Client: My target is a Holliday junction resolvase: MTKSRAKGARAELEFAGLCFDNLGIKVERNLEQSRAGGHDLIGLVGWAPEVKARADIPGRSELLSMWAQTLDQANRASAKPVLAVKVNRRGWTIYVDLADLNDSWQRCKSWAAIEPEDFFQLVREGM

The starting nanobody is: QVQLVESGGGLVQAGGSLRLSCAASGSLDDFEYMGWYRQAPGKQRELVAAIDSDEVFYYADSVKGRFTLSRDNAKNTVYLQMNSLKPEDTAVYYCNVYERDFYWGQGTQVTVSS

Where do they meet?

Consultant: Mainly along the target's helical stretch from R60 to R76, its strand residues D97 and W111, and its loop from Q106 to S110. The binder's CDR1 spans helix and loop, CDR2 sits by target L64, and CDR3 reaches target L71 and D97. Numbering is sequential along each chain, not an antibody scheme. None of these binders has been made or assayed; structures and outcomes alike are predictions.

Client: What does S53D/Y58G/R100L do in the first round?

Consultant: It makes binding far less likely, by the model. Binder Y58 loses the ring lying against target L64 and S65, and R100 loses the group that hydrogen-bonds to the target's Q106 backbone. The variant has no reliable placement, so I cannot apportion blame.

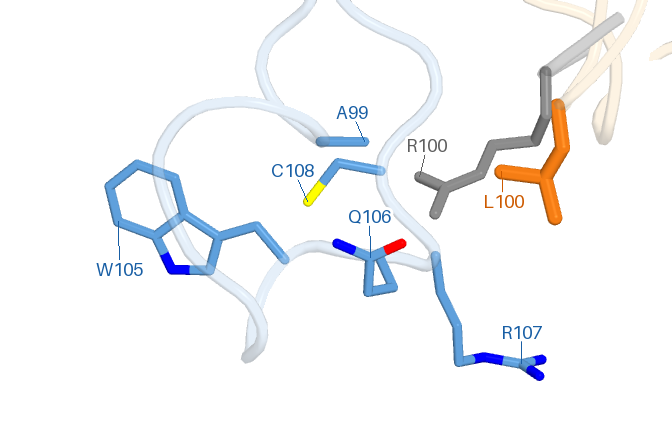
R100L on the earlier pose near target Q106, with the old side chain gray, the new one orange and target residues blue. Dashes in these pictures mark polar contacts in a single prediction; the text follows the consensus of the predictions, so the two can differ.

Client: And E32Q/F57K, again from the starting design?

Consultant: That is expected to be a stronger binder and becomes the best design so far. In CDR1, E32 puts a negative charge beside the target's acidic D97. Neutral Q32 keeps the hydrogen bond to target W67 and adds bonds to D97 and the K109 backbone. Binder position 57 bonds to target S61 through its backbone either way. Relief of repulsion is the likely explanation, though neither substitution is isolated.

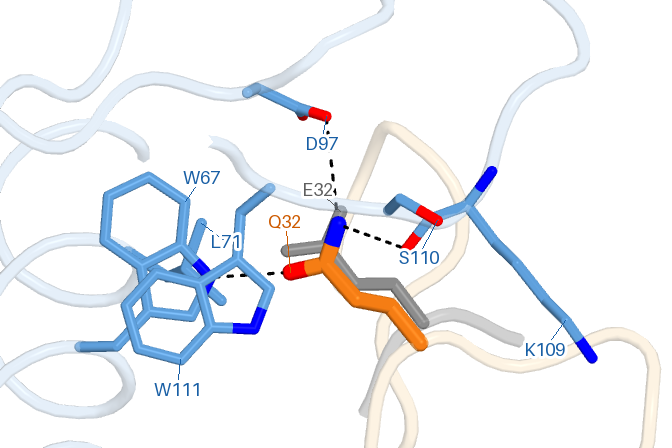
E32Q among target W67, D97, K109 and W111.

Client: Keeping those, what about Y33N/Y58N?

Consultant: It underperforms badly in silico. Binder Y33 covers target A68 and L71, while Y58 rests on target S65. Two small amides may leave too little surface against the helix, but the model offers no dependable structure to confirm that.

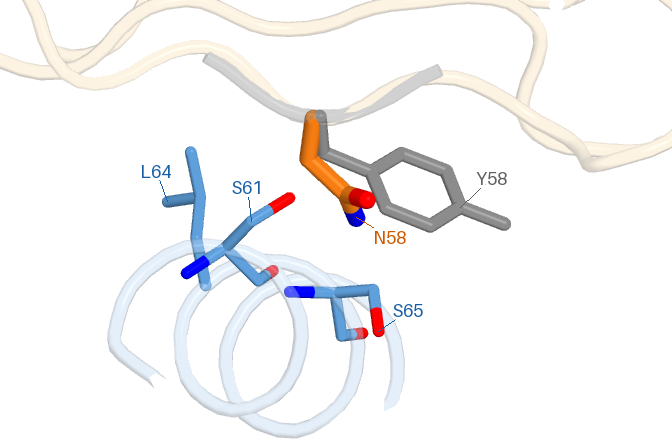
Y58N on the earlier pose, beside target S61, L64 and S65.

Client: How does Y98I/D101L fare in CDR3?

Consultant: It is predicted to destabilize the complex greatly, leaving the binder's position uncertain. Binder Y98 lies against target L71 and hydrogen-bonds to D97, a bond isoleucine's side chain cannot make. Binder D101 has no consistent partner, so I suspect the lost tyrosine.

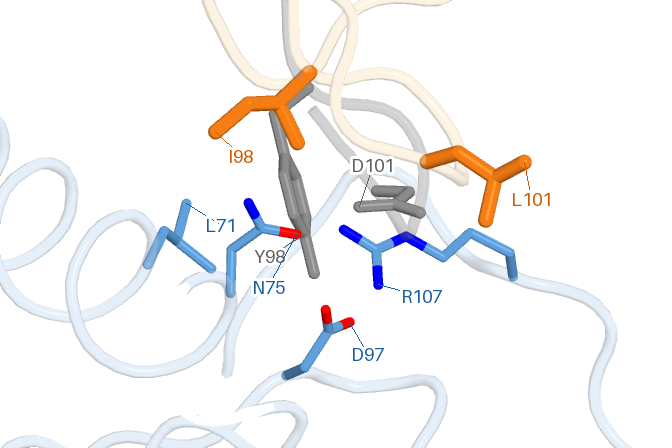
Y98I/D101L with target L71, N75, D97 and R107.

Client: What happens with Y33R/S53K?

Consultant: A much weaker binder is expected, with no settled arrangement. Arginine brings charge to where binder Y33 meets the target's nonpolar A68 and L71. Lysine replaces a serine that grazes target K109, so repulsion could contribute too.

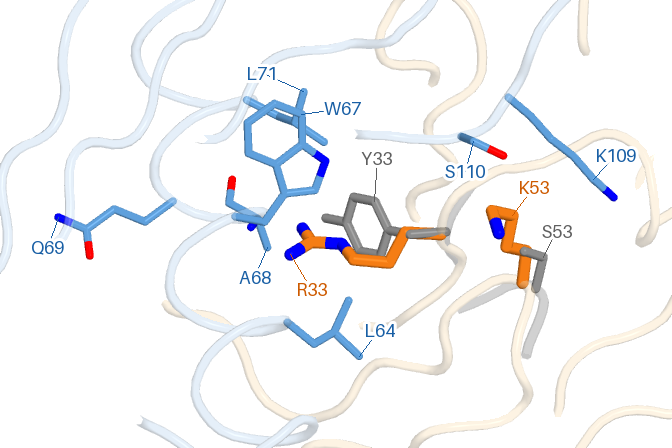
Y33R/S53K on the earlier pose, near target A68, L71 and K109.

Client: And D52E/D101H?

Consultant: By the model, it is far less likely to bind. In CDR2, D52 sits against target L64, and glutamate's extra carbon may not fit. However, both variants altering binder D101 lack a credible placement, so that residue might support its own loop despite making no steady target contact.

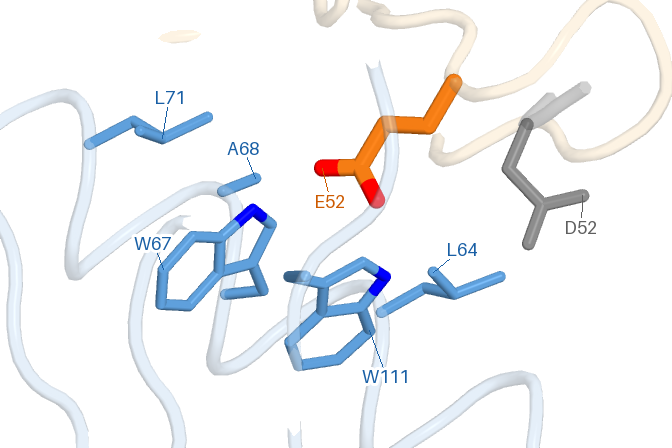
D52E near target L64, W67 and A68.

Client: What comes of D29S/Y58T/E99N?

Consultant: This outperforms in silico and becomes the best design so far. Binder T58 touches target L64 and S65 and adds hydrogen bonds to the side chain and backbone of S61, suggesting that a short polar residue suits this spot. Binder N99 meets target K109, where E99 has no stable contact, and S29 retains the backbone bond to K109.

Elsewhere, binder R100 gains contact with target A99 and a salt bridge to target D100, while binder L47 and A50 lose their helix contacts. The three substitutions share the credit.

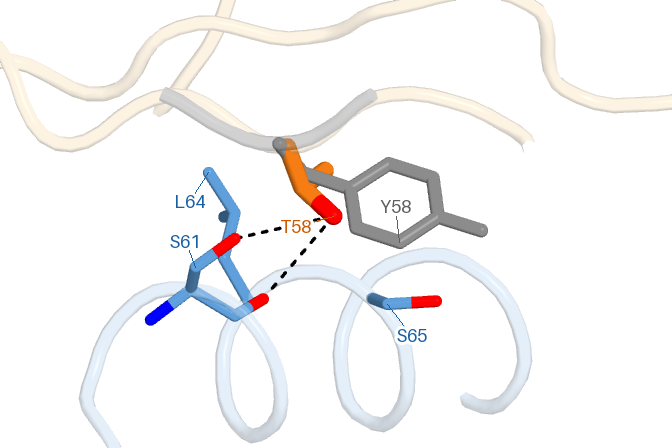
Y58T beside target S61, L64 and S65.

Client: With those carried forward, what does Y33V do alone?

Consultant: It is predicted to stabilize the complex, making this the best design so far. The tyrosine's contacts with target A68 and L71 give way to valine's with L64, and binder V56 now reaches that leucine too. I infer that a compact hydrophobic side chain lets CDR1 and CDR2 close around it.

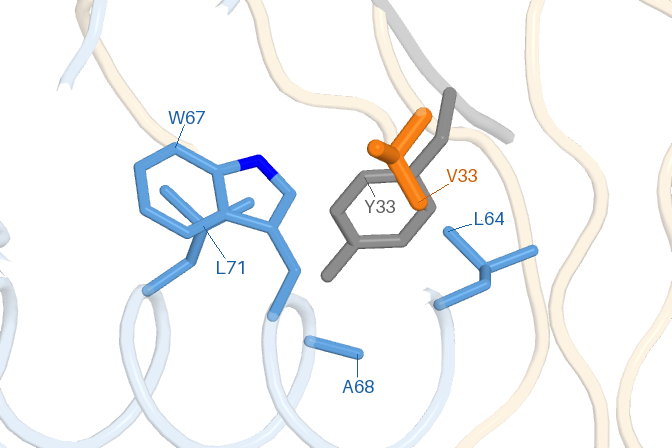
Y33V among target L64, W67, A68 and L71.

Client: And Y98R on that design?

Consultant: Binding becomes far less likely, and the model cannot place the binder reliably. Arginine could in principle pair with target D97, but tyrosine already bonds to it while laying a ring against L71. Together with the isoleucine variant, this suggests the site needs both ring and hydroxyl.

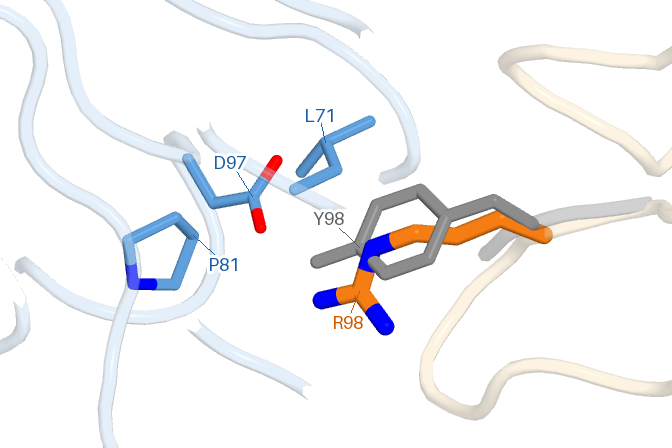
Y98R on the earlier pose, with target L71, P81 and D97.

Client: What about I51L/D54S/T58N in CDR2?

Consultant: That is expected to be a weaker binder. Binder D54 forms a salt bridge with target R60, which serine cannot replace. Binder N58 keeps the bonds to target S61 but loses L64, perhaps for want of threonine's methyl group. Binder position 51 only brushes that leucine either way, and a new contact from binder A50 apparently does not compensate.

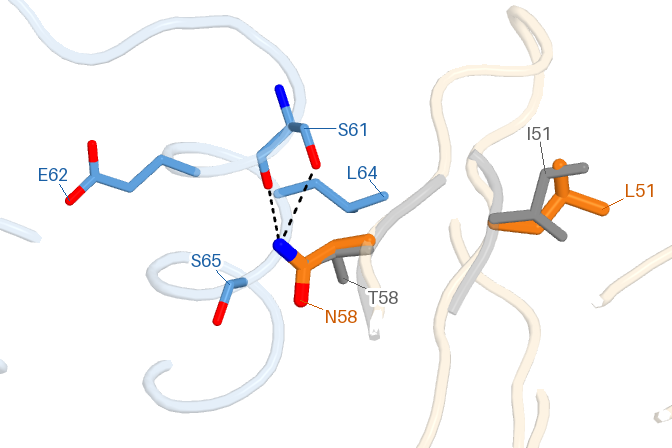
T58N and I51L near target S61, L64 and S65.

Client: How does D30E compare?

Consultant: It performs about the same in silico and is not kept. Either acid at this CDR1 position only skims target K109. Binder N99 loses its contact with that lysine at no evident cost.

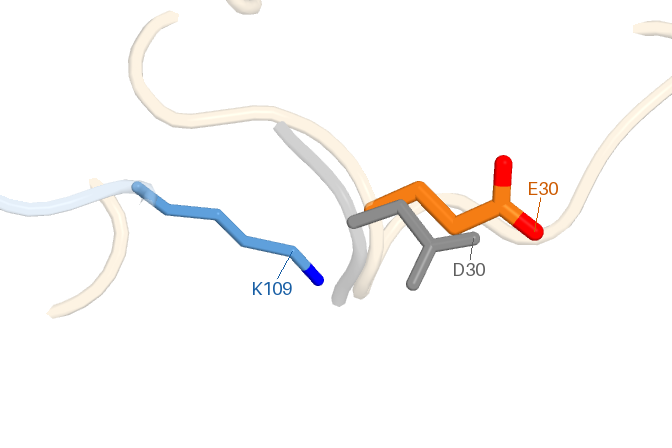
D30E beside target K109.

Client: And K57A/R100G/F102D?

Consultant: The prediction is a greatly destabilized complex with no trustworthy geometry. Glycine cannot form binder R100's salt bridge to target D100. Binder F102 spreads over target L71, D72 and N75, so aspartate would remove a broad contact and put an acid beside D72. That is a plausible cause, though not an isolated one.

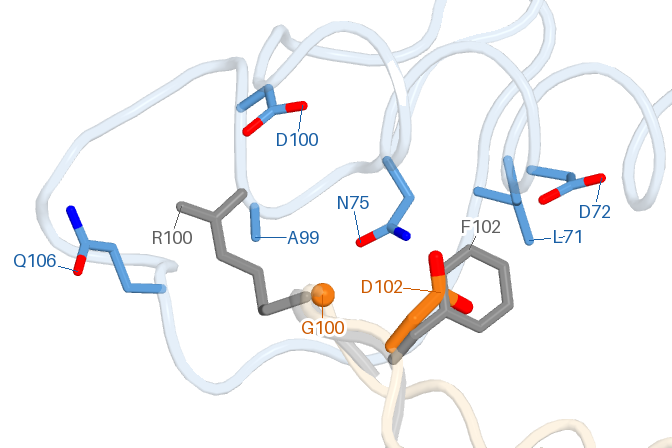
F102D and R100G on the earlier pose, near target L71, D72, N75 and D100.

Client: What does V56S/R100G give?

Consultant: It underperforms the best design so far in silico. Binder S56 hydrogen-bonds to target R60 but gives up valine's packing against R60 and L64. Binder G100 loses target A99 and D100, and binder N99 slips off target K109. The new bond seems not to repay these losses.

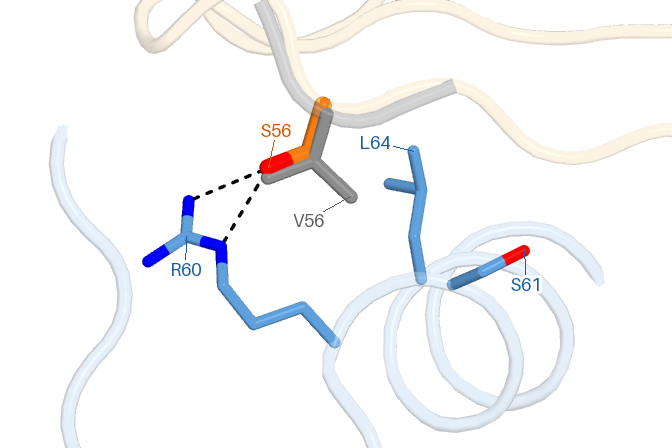
V56S with target R60, S61 and L64.

Client: What about S29P/D30H in CDR1?

Consultant: The model makes it less likely to bind. Binder S29's backbone bond to target K109 disappears, possibly because proline constrains the loop. Binder H30 now leans on that lysine, and binder Q32 and R45 gain hydrogen bonds, so the contacts alone do not explain the decline.

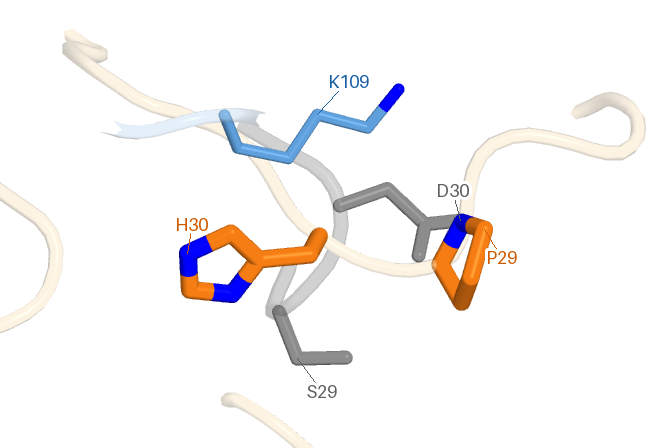
S29P/D30H beside target K109.

Client: And S29T/R100Y?

Consultant: Predicted binding is essentially unchanged, so neither is adopted. Binder Y100 trades arginine's salt bridge for packing and a hydrogen bond with target Q106. That may offset binder T29 losing the bond to target K109, and binder D54 losing its bridge to target R60.

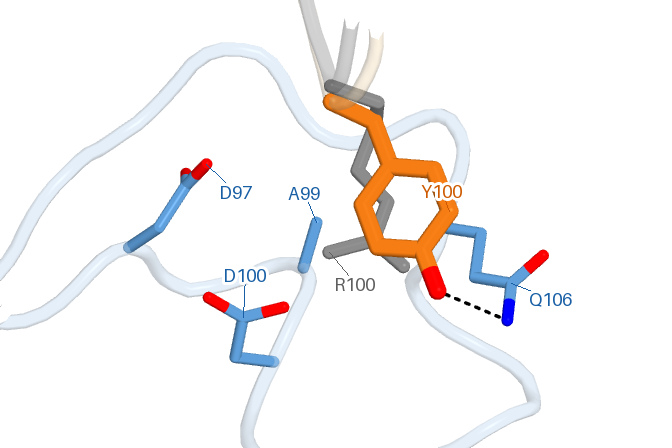
R100Y near target A99, D100 and Q106.

Client: How does the round with S29G/F31V/R100G go?

Consultant: It comes out roughly level in silico, and the best design so far stands. None of the new residues holds a target contact, and binder F102 loses target D72, though binder N99 gains a backbone bond to target K109. Binder R100 thus looks dispensable here, which shifts suspicion toward the substitutions accompanying R100G earlier.

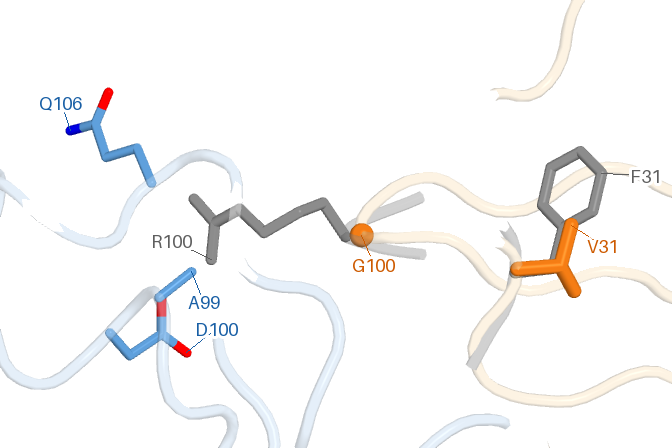
R100G and F31V with target A99, D100 and Q106.

Client: What happens with I51W/D52F/N99V?

Consultant: It is expected to be a far weaker binder. The nanobody shifts, with F52 against target A68, L71 and D72 instead of L64, W51 out of contact and V99 away from target K109. Binder Q32 loses target W111 and its bond to K109, and V33 loses target L64. Added bulk in CDR2 may force this move, which new polar contacts from binder D30 and Y37 do not redeem.

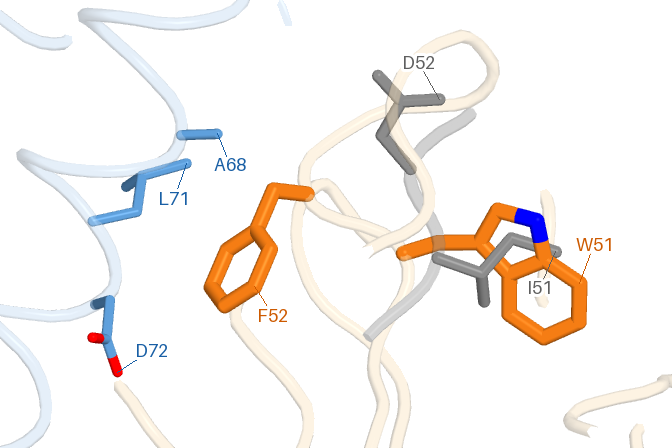
D52F and I51W near target A68, L71 and D72, with the old binder laid onto the new pose.

Client: And V33W?

Consultant: This substitution is predicted to destabilize the complex. Tryptophan reaches target A68 and L71, as tyrosine does, but leaves L64. Binder V56 also loses that leucine, and T58 loses a hydrogen bond to target S61. A large ring here seems to hold CDR2 away from the helix.

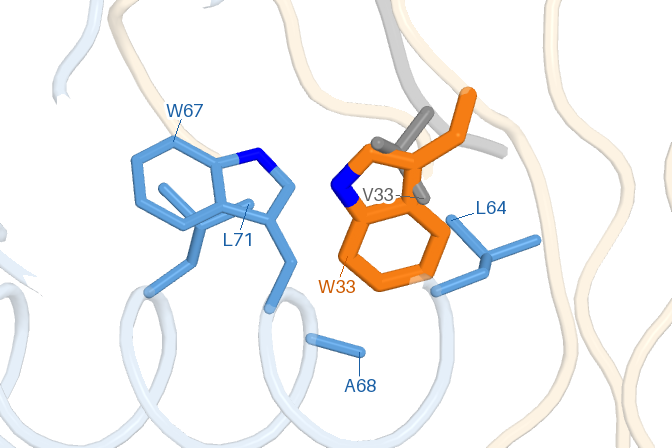
V33W among target L64, W67, A68 and L71.

Client: Which design is best overall?

Consultant: The one carrying D29S/E32Q/Y33V/F57K/Y58T/E99N. It is expected to be a far stronger binder than the start, with moderate confidence in its modelled interface.

Its sequence is: QVQLVESGGGLVQAGGSLRLSCAASGSLSDFQVMGWYRQAPGKQRELVAAIDSDEVKTYADSVKGRFTLSRDNAKNTVYLQMNSLKPEDTAVYYCNVYNRDFYWGQGTQVTVSS

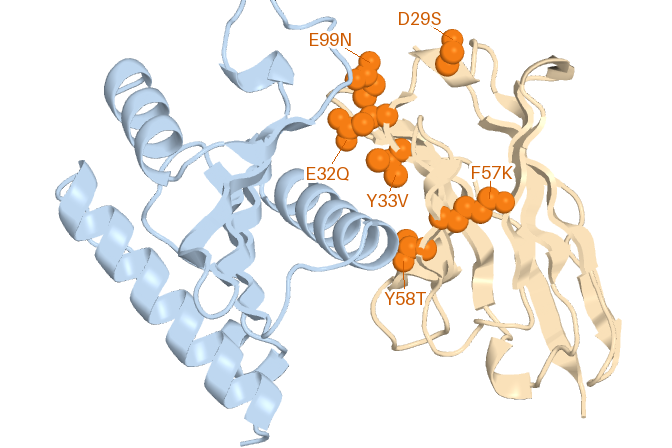
The final complex, with the target pale blue, the binder pale orange and side chains that differ from the start as orange spheres.

Client: So what does this target want from a binder?

Consultant: The predictions favor compact side chains around target L64: hydrophobic valines at binder positions 33 and 56, the short D52, and T58, which also hydrogen-bonds to target S61. Over target L71 they favor the binder's aromatic Y98 and F102, and beside target D97, neutral hydrogen-bond donors, namely binder Q32 and the Y98 hydroxyl. Salt bridges from binder D54 to target R60 and binder R45 to target D72 flank this core. The evidence is cleanest at positions 33 and 98, where single substitutions isolate the effect.

Binder positions 29 to 31 and 100 tolerate several changes, though not every combination. The predictions disfavor a large ring at 33 and replacing Y98. More tentatively, they argue against acids at 32 or 102, extra bulk at 51 and 52, replacing D101, and giving up the charge at 54 or the hydrophobic contact at 56.